Nanobody mutations against the ENTH domain of yeast AP180A

The target is the ENTH domain of AP180A, a clathrin coat assembly protein from Saccharomyces cerevisiae. The site is a mostly helical surface with adjoining loops, where aromatic side chains lie among charged ones.

Target sequence: MTTYFKLVKGATKIKSAPPKQKYLDPILLGTSNEEDFYEIVKGLDSRINDTAWTIVYKSLLVVHLMIREGSKDVALRYYSRNLEFFDIENIRGSNGSASGDMRALDRYDNYLKVRCREFGKIKKDY

Starting nanobody (VHH, 123 residues): QVQLVETGGGLVQPGGSLRLSCTASGFTFSIFNMNWVRQAPGKGLEWLSRIGRKGRYTKYADSVKGRFTISRDNAKNTLYLQMNSLQPDDTAVYFCAREGIFSIGEEGTFDSWGQGTQVTVSS

Folding the sequences together gives this model.
């Protein structure tokens, strides 16, 4: 039995290669079940707070894929009410802002934060 | 089993202060947004305040803004409400509430509640 924590770690390995489908496909399927989604979120919360660029980037990528490919609006509904996820202070404290990789990470992080925030505004007004 | 227990209520004079606590157990406290809600005698529920799971994002009802402060300590699994400048209209049972993971809107759907703690503001 593969836990969702192990799947999230597999999808966010420190390697430069993209996450493998064997980790992504069960995660995306898990977005359709509330208890499975809790475990996915808990795993991502651990990984997003890493100091390694690739782990943090892949954590953001997994969230992005859950938004695009996951069950309905589950990830958007969750992260629009949990914008603090995108406060990636641990890696900023470790690496500073000088590298091009950190600037790219910051842009991607902000893009996802804004996308989730705007979703929350539309659902509120509706 | 999910459990939320409010403490810190009591009798206080107008203008006084109280600090409420809500101790959580049976779930991972640090991944849930938390709320305070009150019910005055003979009235419906009134949402008061919300705090994000990391404690950085807070929101208040207009009726308590500037007088009440929500905070949390995730290491202690505890939610707090500091209440200042209390008036008789603040007399109510105060509940902490866990926000459901699939909540819609600002006030959200609450999936777990405490038993409440009575606050009475009276001369």

Numbering is sequential along each chain and follows no antibody scheme. Every structure and outcome here comes from computation rather than measurement.

At the start, the binder's CDR1 rests against target Tyr38, and CDR2 hydrogen-bonds to target Glu84. CDR3 covers target Phe37, Val74 and Tyr78 and forms a salt bridge with target Arg81. Each round modifies the running best and is compared with it.

1. With p.Gly108Ala in CDR3, the binder is predicted to grip the target about the same. The glycine only grazes target Arg81. The alanine variant cannot be placed reliably, so there are no new contacts to interpret, and the starting design remains the running best.

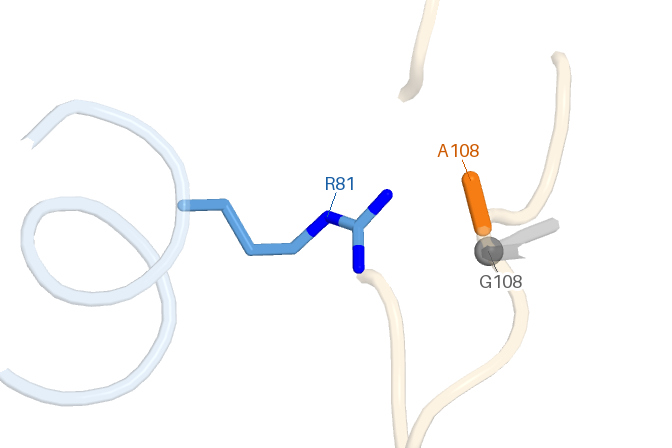
The p.Gly108Ala site near target Arg81, with the old side chain gray, the new one orange and target residues blue. Dashes in these pictures mark polar contacts in a single prediction; some don't hold up in repeat predictions, and the text doesn't count them.

2. The predicted binding outlook for p.Gly100Arg is positive. This CDR3 glycine has no consistent partner, whereas arginine forms a salt bridge with target Glu34. Binder Asp111 also lies near that glutamate, so a positive charge plausibly suits an acidic spot. Binder Phe102 gains packing against target Ser32 as well. This becomes the running best.

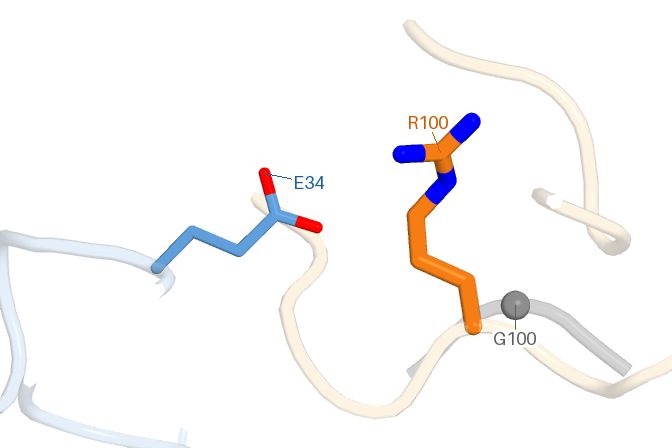
The p.Gly100Arg site with target Glu34.

3. If p.Tyr57Glu is engineered into CDR2, the target is expected to find an essentially unchanged partner. Glutamate keeps the tyrosine's packing against target Glu84 and adds a backbone hydrogen bond to it, but brings like charges together. These effects may cancel, and Tyr57 stays.

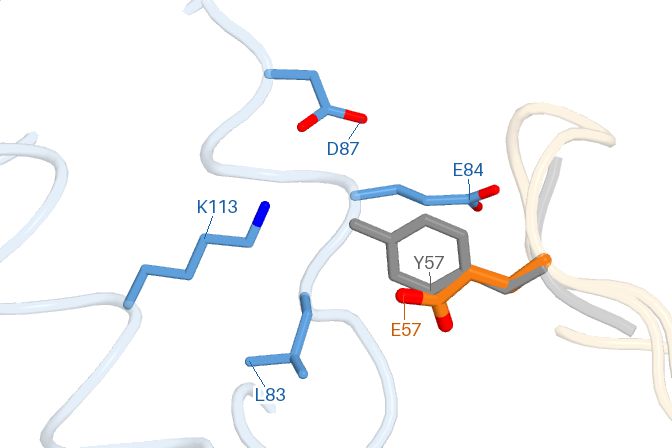
The p.Tyr57Glu site among target Leu83, Glu84, Asp87 and Lys113.

4. Binding-wise, the p.Ser30Arg variant is predicted to be improved. Serine at this CDR1 position makes no lasting contact, while arginine reaches target Asp45 and forms a salt bridge. Backbone hydrogen bonds also appear from binder Ile31 to target Tyr78 and from binder Tyr57 to target Glu84. The new charge pair is a likely source of the gain, and Arg30 joins Arg100 in the running best.

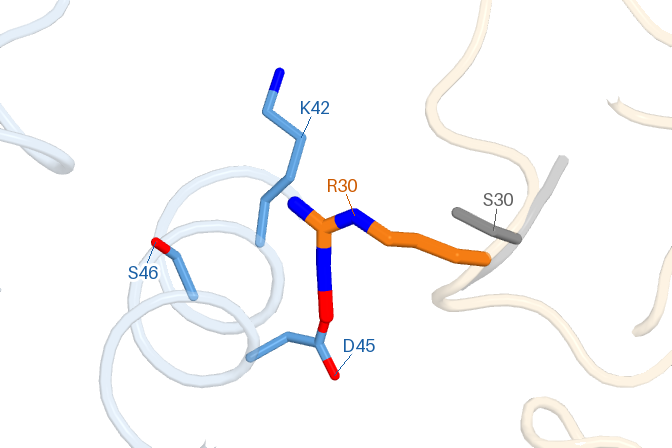
The p.Ser30Arg site with target Lys42, Asp45 and Ser46.

5. The p.Arg56Glu variant is predicted to bind the target worse. In CDR2, Arg56 pairs with target Glu89. Glutamate retains the backbone hydrogen bond to target Glu84, but loses the salt bridge and puts its charge close to target Glu84 and Asp87. Repulsion from this acidic patch is the probable cost, and Arg56 is kept.

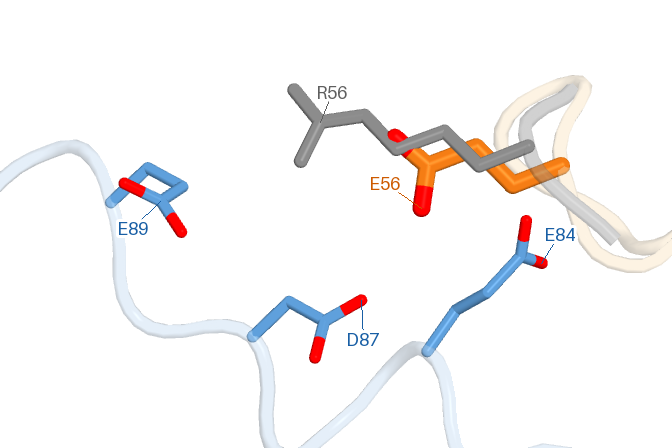
The p.Arg56Glu site with target Glu84, Asp87 and Glu89.

6. With p.Phe32Val/p.Arg50Glu/p.Gly55Ile/p.Glu99Phe, the modelled grip is far worse. In CDR1, Val32 gives up the phenylalanine's packing against target Tyr38. In CDR2, Glu50 replaces a hydrogen bond and an unfavorable charge pairing at target Arg81 with a salt bridge, but Ile55 loses the glycine's backbone hydrogen bond to target Glu84. In CDR3, Phe99 lies against target Arg77 and Arg81 without the glutamate's salt bridge. Binder Arg30 also parts from target Asp45. No single mutation can be blamed, and none is kept.

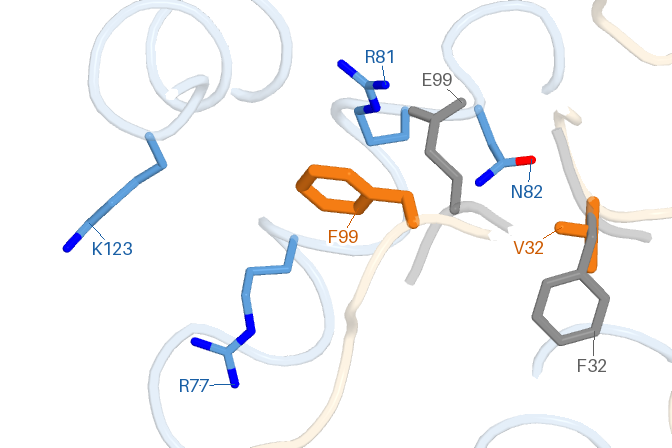
The p.Glu99Phe/p.Phe32Val sites with target Arg77, Arg81, Asn82 and Lys123, the old binder superimposed on the new pose.

7. The computed outlook for p.Phe32Tyr is neutral. Either ring at this CDR1 position rests against target Tyr38, which suggests that the aromatic surface does the work and the hydroxyl adds little. The running best keeps Phe32.

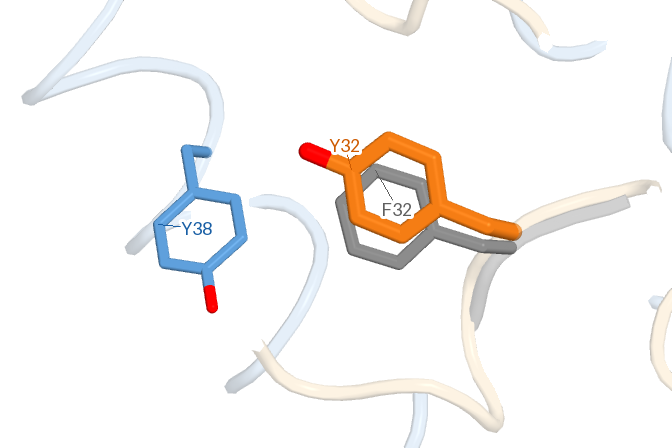
The p.Phe32Tyr site beside target Tyr38.

8. Putting p.Gly52Asn into CDR2 gives a partner predicted to be about as tight. Glycine only brushes target Glu84, whereas asparagine packs against it and adds a hydrogen bond. Meanwhile binder Arg30 loses its bridge to target Asp45 and approaches the like-charged target Lys42, perhaps offsetting the local gain. Gly52 stays.

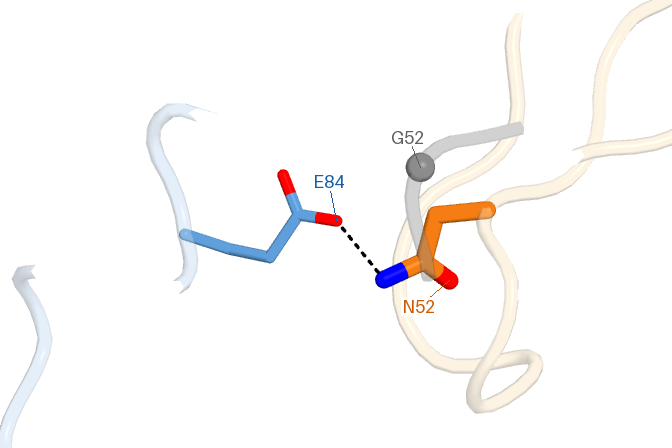
The p.Gly52Asn site beside target Glu84.

9. In predicted binding, p.Phe102Leu is slightly impaired. The CDR3 phenylalanine spreads across target Ser32, Asn33, Glu34, Phe37 and Val74. Leucine holds the rest of this patch but no longer reaches target Ser32 or Asn33. The broader ring seems to cover the surface better and is retained.

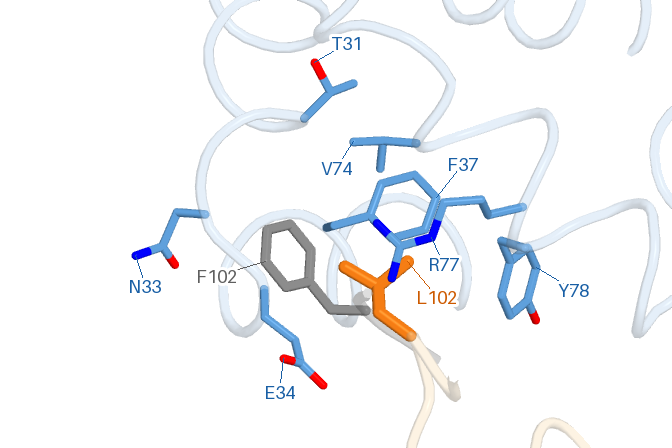
The p.Phe102Leu site with target residues including Asn33, Glu34, Phe37 and Val74.

10. The p.Lys54Arg variant is expected to bind about equally well. Arginine preserves this CDR2 lysine's hydrogen bonds with target Glu84 and Asp87, adding a salt bridge to target Asp45 and a hydrogen bond to target Asn49. Binder Ile31 loses its bond to target Tyr78, but the contacts do not fully explain the lack of gain. Lys54 stays.

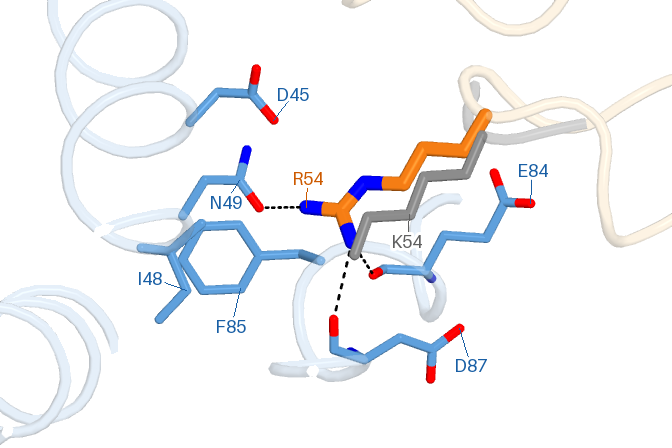
The p.Lys54Arg site with target Asp45, Ile48, Asn49, Glu84, Phe85 and Asp87.

11. With p.Tyr57Arg, the computed grip is much the same. Both residues lie against target Leu83 and Glu84. Arginine gains a salt bridge to target Asp87, but replaces the tyrosine's hydrogen bond to target Lys113 with a meeting of positive charges. These mixed surroundings may explain why neither charge helps here, and Tyr57 remains.

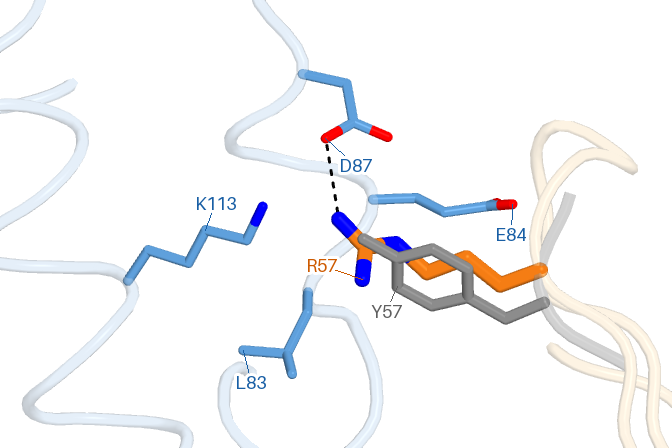
The p.Tyr57Arg site among target Leu83, Glu84, Asp87 and Lys113.

12. For p.Ile104Thr, the predicted outlook is neutral. This CDR3 isoleucine skims target Val74 and Arg77, and threonine skims only the arginine. There is apparently little packing to lose, and the running best is unchanged.

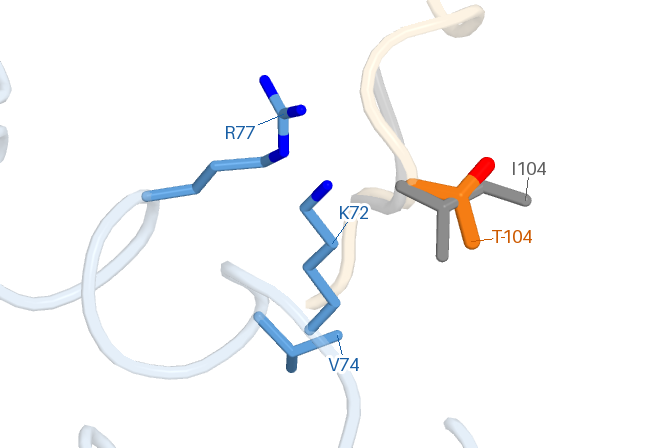
The p.Ile104Thr site near target Lys72, Val74 and Arg77.

13. If p.Ile31Leu is introduced into CDR1, the target is expected to find a comparable partner. Leucine covers target Tyr38, Lys42 and Asp45 as isoleucine does, though the backbone hydrogen bond to target Tyr78 goes. Either aliphatic shape seems to fit, and Ile31 is kept.

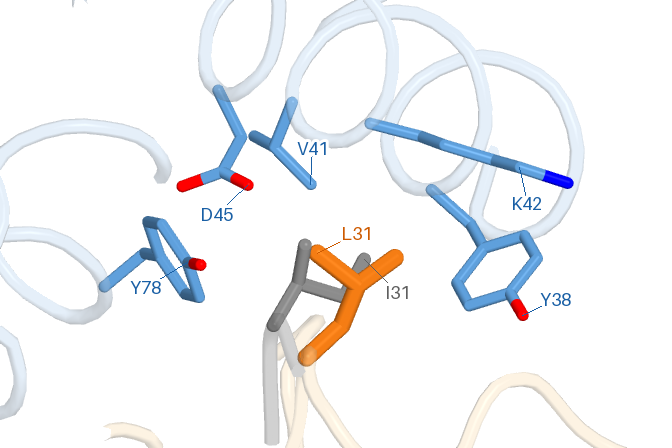
The p.Ile31Leu site with target Tyr38, Val41, Lys42, Asp45 and Tyr78.

14. Modelled binding of the p.Arg56Tyr variant is essentially unchanged. Tyrosine keeps the backbone hydrogen bond to target Glu84 and forfeits the salt bridge to target Glu89. That bridge therefore looks dispensable, and the penalty in round 5 more likely comes from introducing an acid. Arg56 stays.

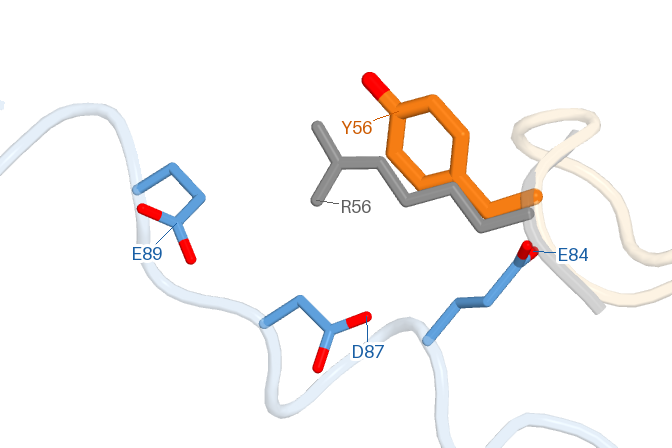
The p.Arg56Tyr site with target Glu84, Asp87 and Glu89.

15. The p.Ser103Asp variant is predicted to bind about equally well. The CDR3 serine has only glancing contacts, while aspartate packs against target Arg77 and pairs with target Arg81. Binder Glu99 loses its own bridge to target Arg81, so one acid may simply be substituting for another. Ser103 is retained.

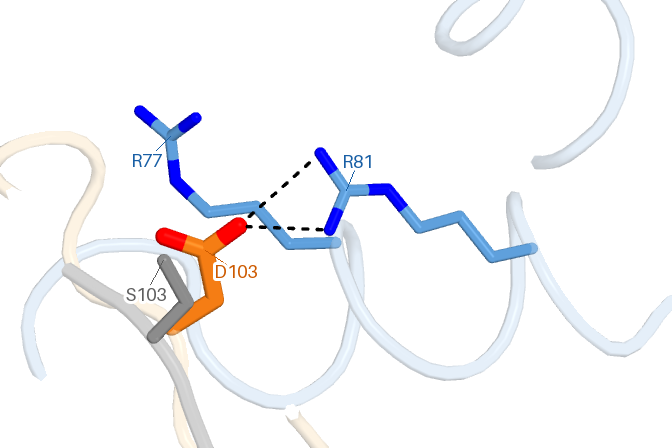
The p.Ser103Asp site with target Arg77 and Arg81.

16. With p.Ile104Asp, the binder is predicted to grip worse. Aspartate loses the isoleucine's faint contact with target Val74 and only grazes target Arg77, just as the tolerated threonine does. The local contacts do not explain the difference, and Ile104 stays.

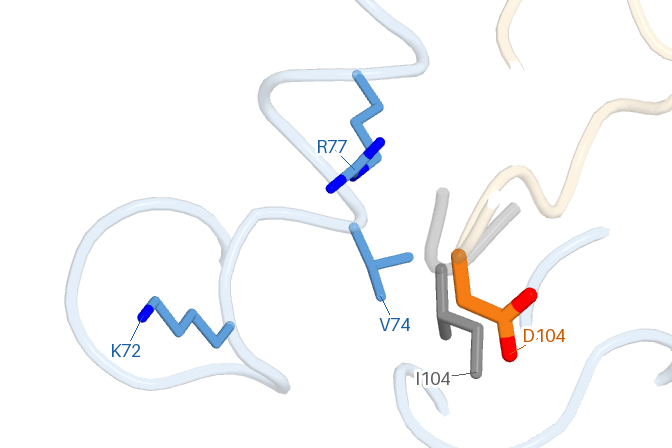
The p.Ile104Asp site near target Lys72, Val74 and Arg77.

17. The computed outlook for p.Gly52Tyr is negative. Unlike glycine, tyrosine lies against target Asn82 and Glu84 and hydrogen-bonds to the backbone of target Phe85. Binder Thr28 and Arg30 lose contacts, but they also do so with the tolerated asparagine. The ring's greater bulk may be hard to accommodate, though the contacts do not settle this. Gly52 is kept.

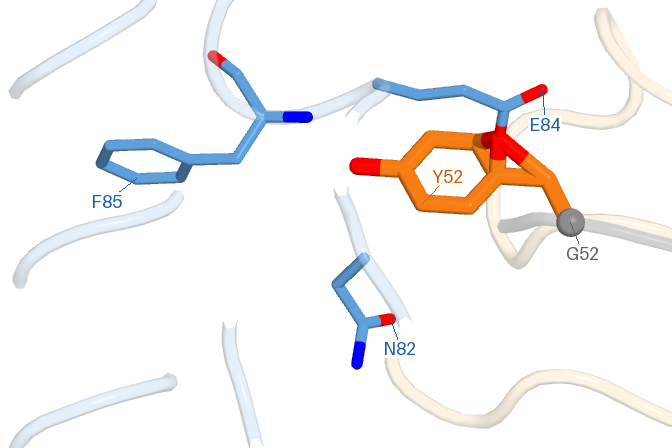
The p.Gly52Tyr site with target Asn82, Glu84 and Phe85.

18. If p.Phe29Ile/p.Asn33Ser/p.Arg53Ile/p.Gly105Asp is engineered in, the target is predicted to find a far tighter partner. In CDR2, Ile53 gives up the arginine's salt bridge to target Asp45, keeps its packing against target Asn82 and Phe85, and now also leans on target Glu84. In CDR1, Ser33 keeps the hydrogen bond to target Asn82 but drops the one to the backbone of target Arg81. Binder position 29 has no stable contact before or after, and position 105 in CDR3 only brushes target Arg77. Elsewhere, binder Ile31, Lys54 and Tyr57 gain contacts with target Val41, Asn49 and Asp87, respectively. Smaller side chains may let the loops settle more closely, but no mutation can be credited alone. The whole set enters the running best.

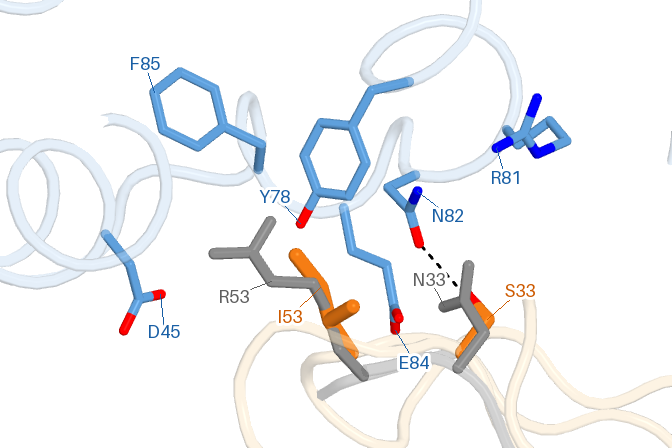
The p.Arg53Ile/p.Asn33Ser sites with target Asp45, Tyr78, Arg81, Asn82, Glu84 and Phe85.

19. Binding-wise, p.Ile53Leu is predicted to change little. Leucine still meets target Asn82 and Phe85 and keeps the backbone hydrogen bond to target Glu84, although it stops packing against that glutamate. The exact branching seems unimportant, and Ile53 stays.

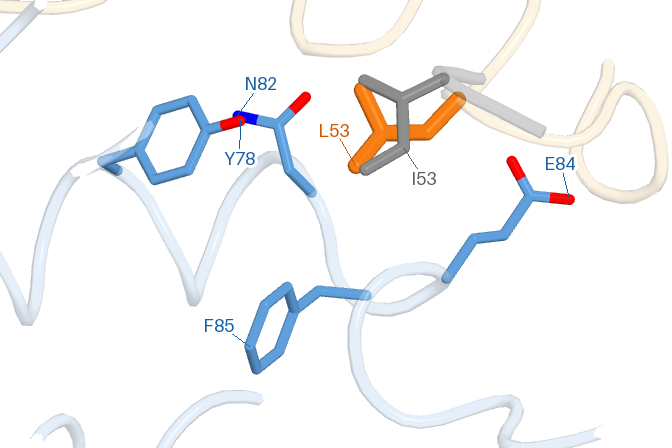
The p.Ile53Leu site with target Tyr78, Asn82, Glu84 and Phe85.

The overall best is the design from round 18, carrying p.Phe29Ile/p.Ser30Arg/p.Asn33Ser/p.Arg53Ile/p.Gly100Arg/p.Gly105Asp. It is predicted to bind far better than the starting nanobody, and its interface is modelled with confidence.

Final sequence: QVQLVETGGGLVQPGGSLRLSCTASGFTIRIFSMNWVRQAPGKGLEWLSRIGIKGRYTKYADSVKGRFTISRDNAKNTLYLQMNSLQPDDTAVYFCARERIFSIDEEGTFDSWGQGTQVTVSS

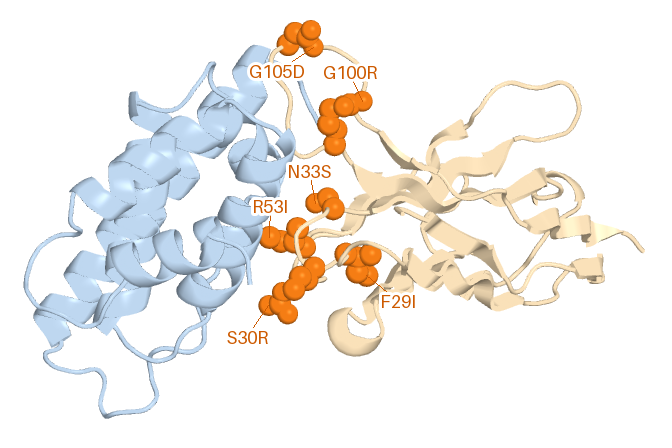
The whole final complex, with the target pale blue, the binder pale orange and side chains that differ from the start as orange spheres.

The predictions favor a binder that covers the target's aromatic surface with nonpolar side chains. That means isoleucine or leucine at binder position 31 and an aromatic ring at 32 against target Tyr38, with binder Ile101 against target Tyr38 and Tyr78. At position 102, over target Phe37 and Val74, phenylalanine is slightly preferred to leucine. Arginine is favored at binder positions 30 and 100, within reach of target Asp45 and Glu34, although only the Arg30 salt bridge persists in the final model.

In CDR2, the favored design holds target Glu84 through backbone hydrogen bonds from binder positions 53, 54, 56 and 57, which may be why several side chains there are exchangeable. Isoleucine or leucine suits position 53 in the company of binder Ile29, Ser33 and Asp105, a set best kept together.

The predictions argue against an acid at binder position 56 or 104, a bulky ring at 52, and the combination tried in round 6. They also show that an added salt bridge or hydrogen bond may bring nothing when it displaces an existing one or puts like charges side by side.